The starting design is a 122-residue nanobody modelled against KaiB, a circadian clock protein, here from Betaproteobacteria.

Target: MGEHGKFKYRFLLYVTGRTPRSLRACANLRHICEQYLGGEGIAYELSLIDILEHPELAETAHILATPAMIRTAPPPVCRIIGDLSDAAKVLAALGILDSDLPSGPSHKENMP

Starting design: QVQLVESGGGVVQAGGSLRLSCAASGSGLRFEIMAWYRQAPGNVRRLVAAISYDGGKINYEDSVRGRFTISRDNAENTVSLQMNSLKPEDTAIYYCNVEAVNIVTGIITWSWGQGTQVTVSS

A model of the two together, with the target as the first chain:
């Protein structure tokens, strides 16, 4: 990936409590990040926000359903609703299938 | 926001030792799990060692057990990896990884360092 101009990817994952659906969404996102960013040495950070603990954050971010993922860096901001089980859909929405991921995605069947 | 600064990498002869260090920082954070991963060329990034906040749970990859020792200093939020009896197959980029919890908000954050190169020559 690029040299000193590379951004650290930042993801916010909003969930409602620590339910099986929330845990699955978190696991899905962590797996996607590791497979397609970590494998290329691209730095990333992921924060888990439970809207039961932070209802004001859900309102400000206009979160209408959970699980919801927002990629806040790099620009542009991207949002995805659902448990993030379809890795190809997540990657397409995040725009990381192209030149920024030259060889990573070969394990679609490993995504639940 | 989590900041991770790795150090201690370099070139060493087989049989030698290196000590990696990673200083973690961020406002109001407690680092529940601190870990080292490594990635050799052409391979996926794999866990090397992980240590819990109180040091009570420590995990090692089988190939490093007995040779590498992970430790942490909670006053400095530093995790270290003492690597002894190094072999050429230990050559990799070593990455610091943390699971942090904000003590005020409870927000959980996972974050990675930029990596430090370790090269073991024969």
């Amino acid at each position: 990936m690029g040299e000193h101009g590379k951004f650290k990817y930042r993801f916010l994952l909003y969930v409602t409590g620590r339910t099986p659906r929330s845990l699955r969404a978190c696991a899905n996102l962590r797996h996607i990040c590791e497979q397609y960013l970590g494998g290329e040495g691209i730095a990333y950070e992921l924060s888990l926000i439970d809207i039961l603990e932070h209802p004001e954050l859900a309102e400000t971010a206009h979160i209408l359903a959970t699980p919801a993922m927002i990629r806040t860096a790099p620009p542009p901001v991207c949002r995805i609703i659902g448990d993030l089980s379809d890795a190809a859909k997540v990657l397409a929405a995040l725009g990381i299938l192209d030149s920024d991921l030259p060889s990573g995605p070969s394990h679609k069947e490993n995504m639940p | 926001q989590v900041q991770l600064v790795e150090s201690g990498g370099g070139v060493v002869q087989a049989g030698g030792s290196l000590r990696l260090s990673c200083a973690a920082s961020g406002s109001g954070l407690r680092f529940e799990i601190m870990a080292w991963y490594r990635q050799a060329p052409g391979n996926v990034r794999r866990l090397v060692a992980a240590i819990s906040y109180d040091g009570g749970k420590i995990n090692y990859e089988d190939s490093v057990r007995g040779r590498f020792t992970i430790s942490r200093d909670n006053a400095e939020n530093t995790v270290s990896l003492q690597m002894n009896s190094l072999k050429p197959e230990d050559t990799a980029i070593y990455y610091c990884n943390v699971e942090a919890v904000n003590i005020v908000t409870g927000i959980i954050t996972w974050s990675w360092g930029q990596g430090t190169q370790v090269t073991v020559s024969s």

Residues are numbered sequentially along each chain, not by an antibody scheme. Nothing here is measured in a lab: the structures are computed, and each effect is judged by how the predicted interface scores.

The nanobody lays its CDR3 along the target strand running from Y44 to I49. Binder I108 and W110 make backbone-to-backbone hydrogen bonds with target L48 and L46, as neighbouring strands do in a sheet. The W110 side chain rests against those two leucines and against C26 and R30 on a target helix, while binder T105 reaches the target's loop residue H54.

The framework joins in. Binder W112 meets target Y44, binder Q39 hydrogen-bonds to the backbone of target G39, and binder R45 forms a salt bridge with target E34. Each round edits the nanobody and compares the result with the working design, the best so far.

## Round 1: positions 106 and 108

G106P and I108L, both in CDR3, score far below the starting design. G106 has no steady contact, while I108 pairs with the backbone of target L48. The variant has no reliable pose, so its contacts cannot be read. Proline restricts the backbone, and leucine favors strands less than isoleucine does, so either could disturb the pairing.

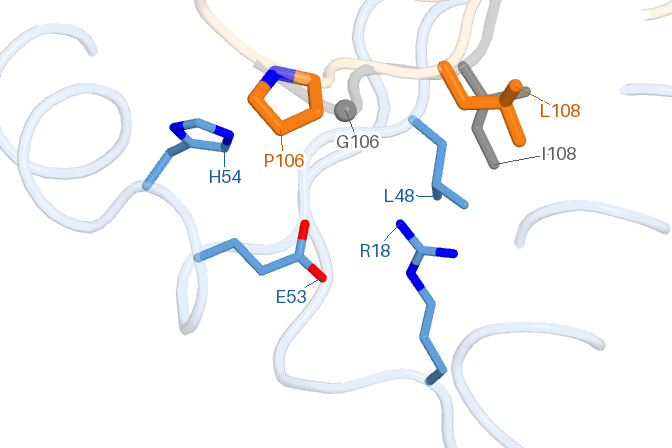
G106P and I108L near target L48 and H54, with old side chains gray, new ones orange and target residues blue. Throughout, dashed lines are the polar contacts of just the one model drawn; the description keeps to bonds found in a majority of the models.

## Round 2: positions 107 and 111

With I107H and S111D, the score falls far below the working design's, and the model cannot place the nanobody with confidence. I107 rests on target I49, a hydrophobic contact that histidine may serve poorly. S111 hydrogen-bonds to target K8 and lies against target E45, which could repel an aspartate.

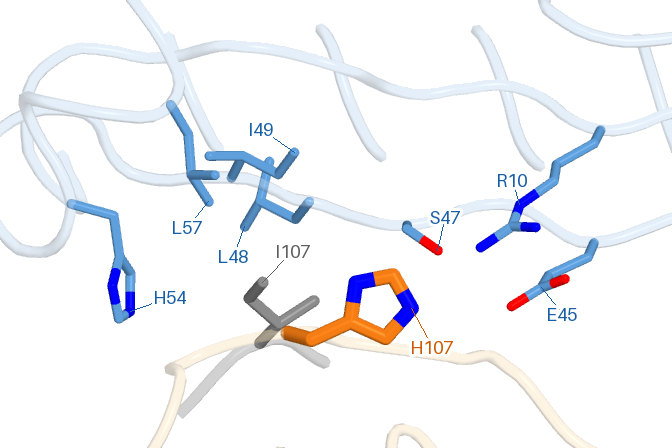
I107H beside target I49, H54 and L57.

## Round 3: positions 109 and 110

T109R with W110T also scores far below the working design. T109 hydrogen-bonds to target S47 and lies against target E45, and W110 bridges the target's helix and strand. No dependable pose remains. Threonine is probably too small to cover the tryptophan's patch, though the long arginine may share the blame.

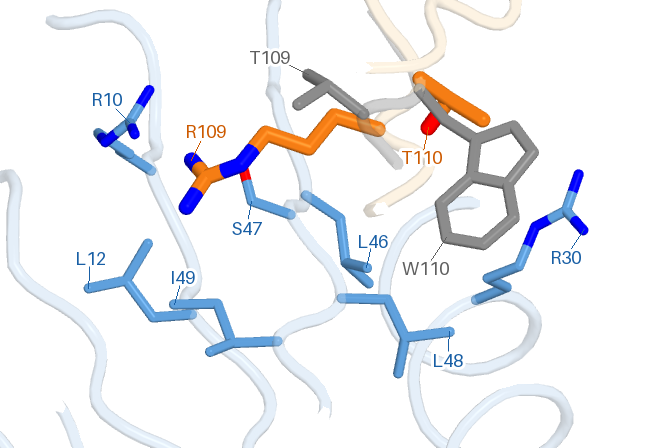
W110T and T109R, overlaid on the earlier pose, near target R30, L46, S47 and L48.

## Round 4: positions 109 and 111

The pair T109S and S111W lands far below the working design, with its placement uncertain. Both original residues touch target E45. Serine keeps a hydroxyl that could reach target S47 but lacks threonine's strand-favoring branch, while tryptophan replaces the small partner of target K8 with a bulky double ring.

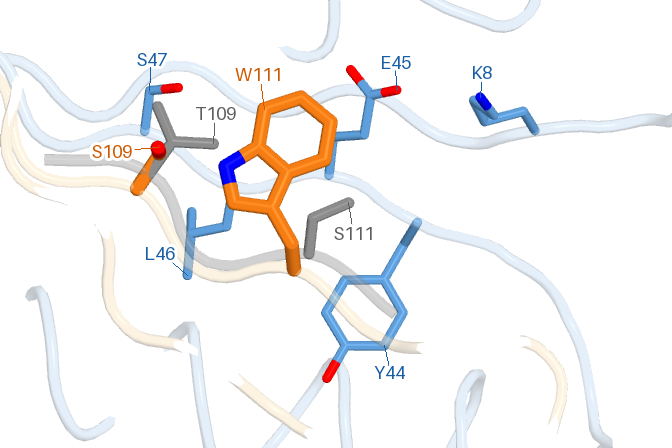
T109S and S111W beside target K8, E45 and S47.

## Round 5: positions 107 and 108

I107M and I108R score far below the working design. The two isoleucines supply packing on target I49 and backbone pairing with target L48, and the variant yields no trustworthy pose. Both replacements are longer and more flexible, which may loosen this stretch of CDR3.

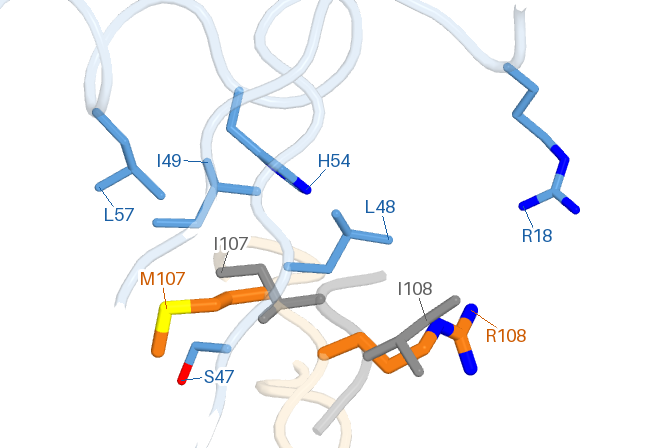
I107M and I108R near target L48, I49 and L57.

## Round 6: positions 106 and 108

Combining G106D with I108F puts the score far below the working design's, again without a settled pose. Aspartate adds charge where glycine makes no steady contact, and phenylalanine puts a ring on the residue paired with target L48. This is another loss involving I108, although its edit is not isolated.

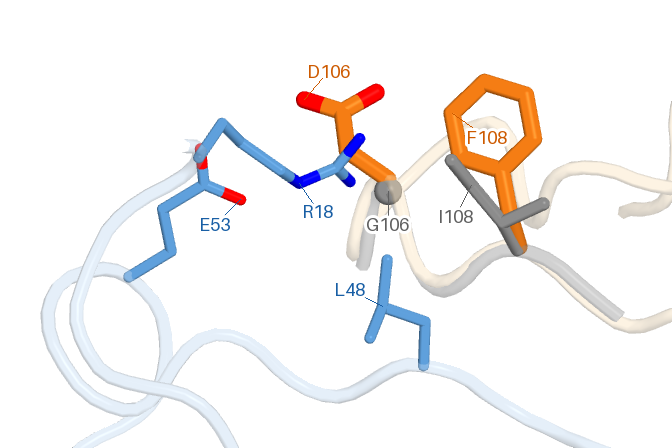
I108F and G106D near target R18, L48 and E53.

## Round 7: positions 105 and 110

T105V and W110Y come in far below the working design. T105 touches target H54 and hydrogen-bonds to it through the backbone, a bond valine could in principle keep. Tyrosine stays aromatic but may cover less of target C26, R30, L46 and L48 than tryptophan does. Without a credible pose, neither effect can be checked.

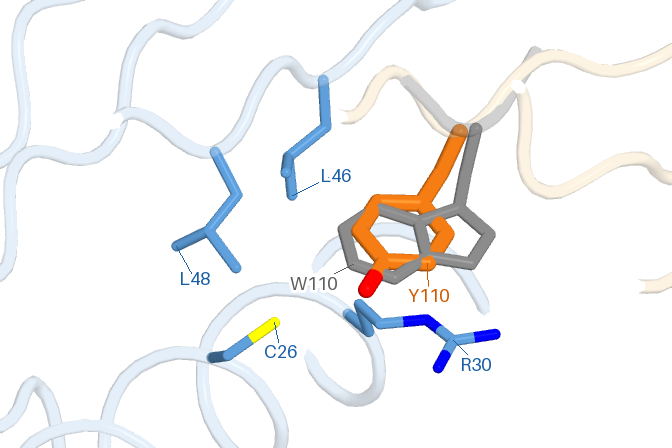
W110Y against target C26, R30, L46 and L48.

## Round 8: positions 109 and 111

For T109I with S111R, the score is far below the working design's and the docking is unresolved. Isoleucine keeps threonine's branch but loses the hydroxyl that can bond to target S47. Arginine might pair with target E45, but it also brings positive charge near target K8, the serine's partner.

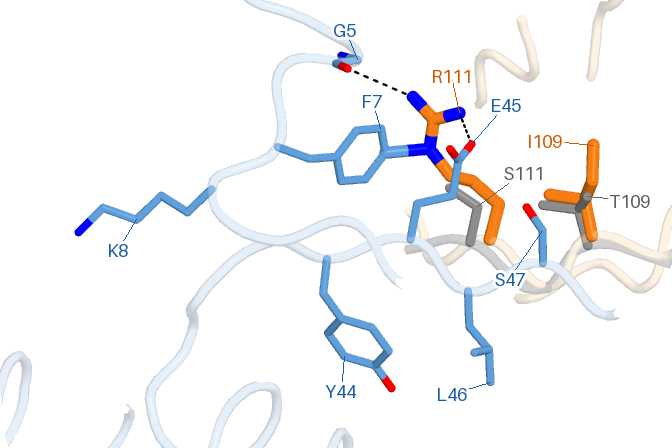
S111R and T109I near target K8, E45 and S47.

## Round 9: positions 53 and 56

In CDR2, Y53R and G56R score below the working design, a smaller drop than the earlier ones. Neither original residue touches the target steadily, so the contacts do not explain the result or the uncertain pose. The added positive charge or a changed loop shape might act indirectly.

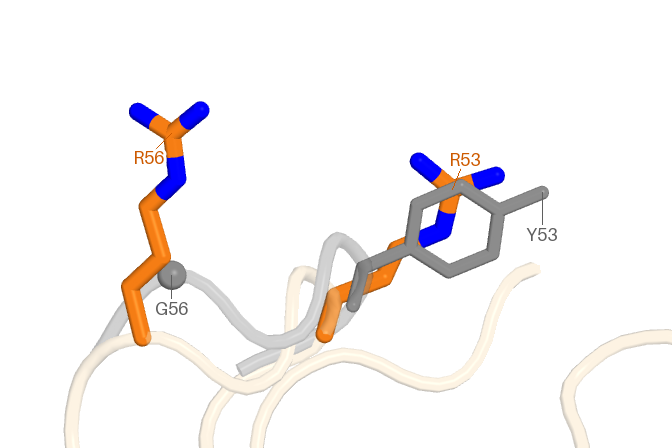
Y53R and G56R, with no target residue close enough to draw.

## Round 10: positions 32 and 56

E32D in CDR1, together with G56R, scores below the working design and leaves no firm pose. Again there are no steady contacts to lose. G56R appears in both this round and the previous one, which makes it a suspect without proving the case.

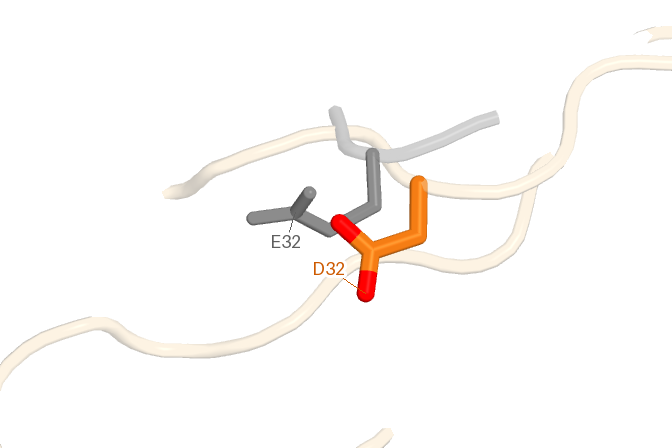
E32D, with no target residue in drawing range.

## Round 11: positions 106 and 111

G106D and S111Y score above the working design, and both are carried forward. D106 gains a hydrogen bond to target H54, whose ring can donate to a carboxylate. Y111 keeps the packing on target E45 but gives up the bond to target K8. The pose shifts, and binder R45 loses its salt bridge with target E34.

The gain belongs to the pair, and it comes despite two lost polar contacts. Since G106D also appears in round 6, suspicion for that loss leans toward I108F.

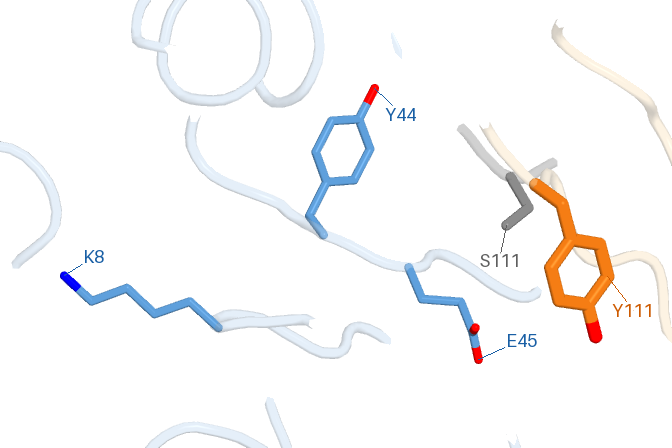
S111Y beside target K8, Y44 and E45.

## Round 12: positions 106 and 108

D106Q and I108L drop the score far below that of the new working design, and the pose becomes unreliable. Glutamine is longer than aspartate and neutral, which may spoil the bond to target H54. I108 now packs on target L48 as well as pairing with its backbone, so even the isomer leucine could alter the fit.

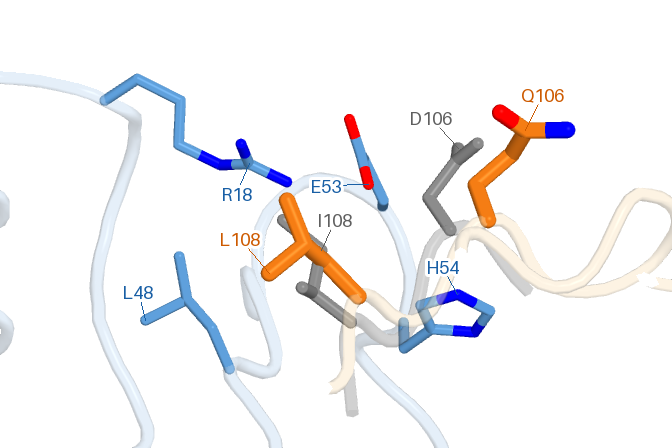
I108L and D106Q near target L48 and H54.

## Round 13: positions 99 and 111

The CDR3 edits E99D and Y111N score far below the working design, with no clear placement. E99 has no steady contact, while Y111 lies against target E45. Asparagine offers less surface there, but size alone cannot be the rule, since the small serine holds a pose and the tryptophan variant does not.

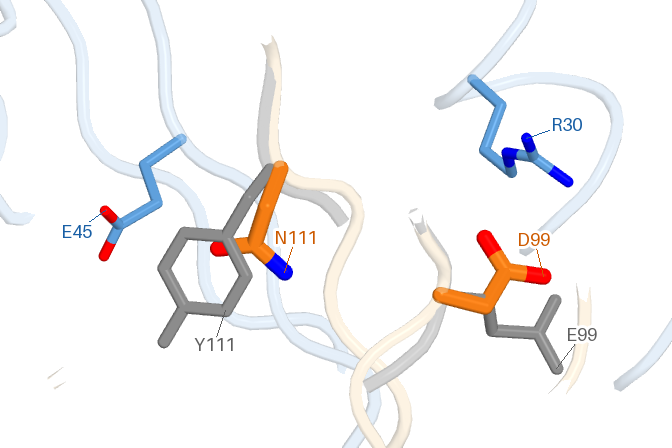
E99D and Y111N, overlaid on the earlier pose, with target R30 and E45.

## Round 14: positions 104 and 110

V104H plus W110R ends up far below the working design. V104 only grazes target H54, so W110 has much more to lose. No convincing pose emerges, plausibly because arginine brings a charge to a largely hydrophobic patch already bordered by the positive target R30.

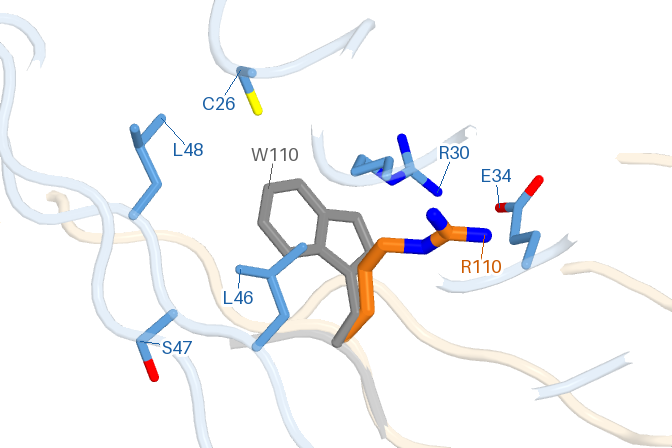
W110R, overlaid on the earlier pose, near target C26, R30, L46 and L48.

## Round 15: positions 101 and 105

With V101T and T105D, the design scores above the working design and takes its place. Position 101 has no steady contact before or after, and D105 keeps the backbone hydrogen bond to target H54. The contacts leave the gain unexplained, though more polar side chains might suit this part of the loop.

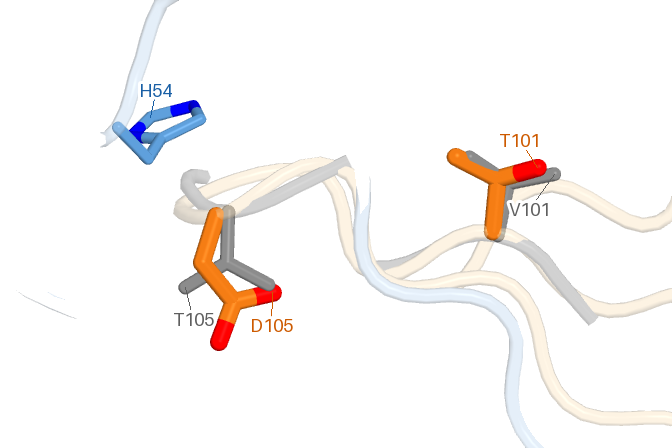
T105D and V101T, shown with target H54.

## Round 16: positions 32 and 33

E32D and I33T in CDR1 score above the working design, and both are kept. Neither position contacts the target steadily in either form, so any benefit is presumably indirect. E32D also features in round 10, and its success here with a different partner points further toward G56R as the problem there.

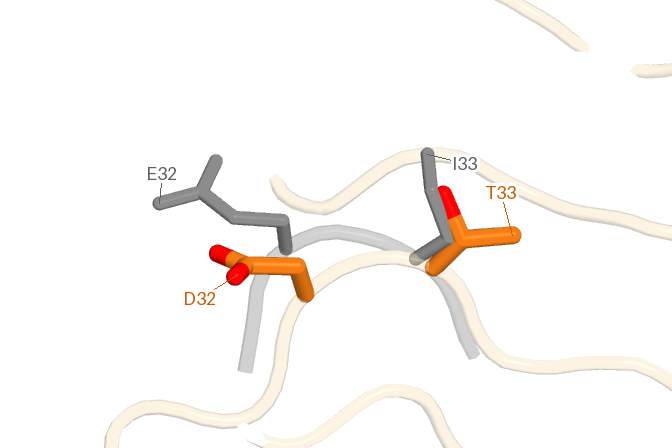
E32D and I33T, with no target residue near enough to show.

## Round 17: positions 105 and 108

D105R and I108L score far below the working design, and no stable pose is predicted. Arginine reverses the charge of the residue whose backbone bonds to target H54, while leucine again reshapes the contact with target L48. All three variants carrying I108L lose heavily, each alongside a different edit.

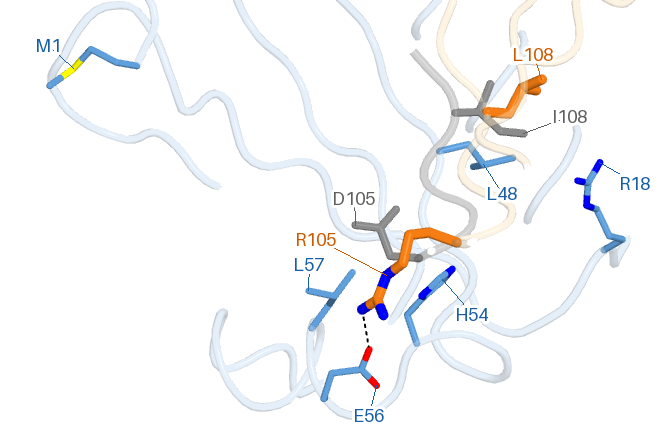
I108L and D105R near target L48, H54 and L57.

## The final design

The best design is the one from round 16. It carries E32D, I33T, V101T, T105D, G106D and S111Y, and it scores far above the start with a confidently predicted interface.

Final design: QVQLVESGGGVVQAGGSLRLSCAASGSGLRFDTMAWYRQAPGNVRRLVAAISYDGGKINYEDSVRGRFTISRDNAENTVSLQMNSLKPEDTAIYYCNVEATNIVDDIITWYWGQGTQVTVSS

The original backbone pairing survives. In the framework, binder Y37 now hydrogen-bonds to and packs against target E34, and binder V44 rests on target Q35.

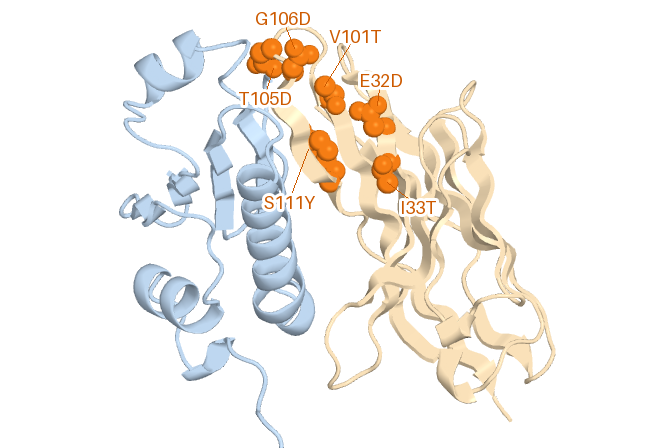
The whole final complex, with the target pale blue, the binder pale orange and side chains that differ from the start as orange spheres.

## What this target wants

The predictions favor a CDR3 that pairs with the target's strand at L46 and L48. Binder positions 107 to 110 form the core: isoleucine at 107 against target I49 and L57, isoleucine at 108 against target L48, threonine at 109 bonding to target S47, and tryptophan at 110 spanning strand and helix. Every variant that alters this core scores far lower, although edits always come in pairs, so individual blame is an inference.

Around the core, the best-scoring combination has aspartates at binder 105 and 106 near target H54 and a tyrosine at binder 111 against target E45. Framework residues Y37, Q39, V44, R45 and W112 complete the modelled interface. Away from it, the predictions also favor keeping D32, T33 and T101, for reasons the contacts do not reveal.

The predictions argue against replacing binder W110 or I108, even with close relatives, and against added arginines, since every variant that gains one scores below its working design.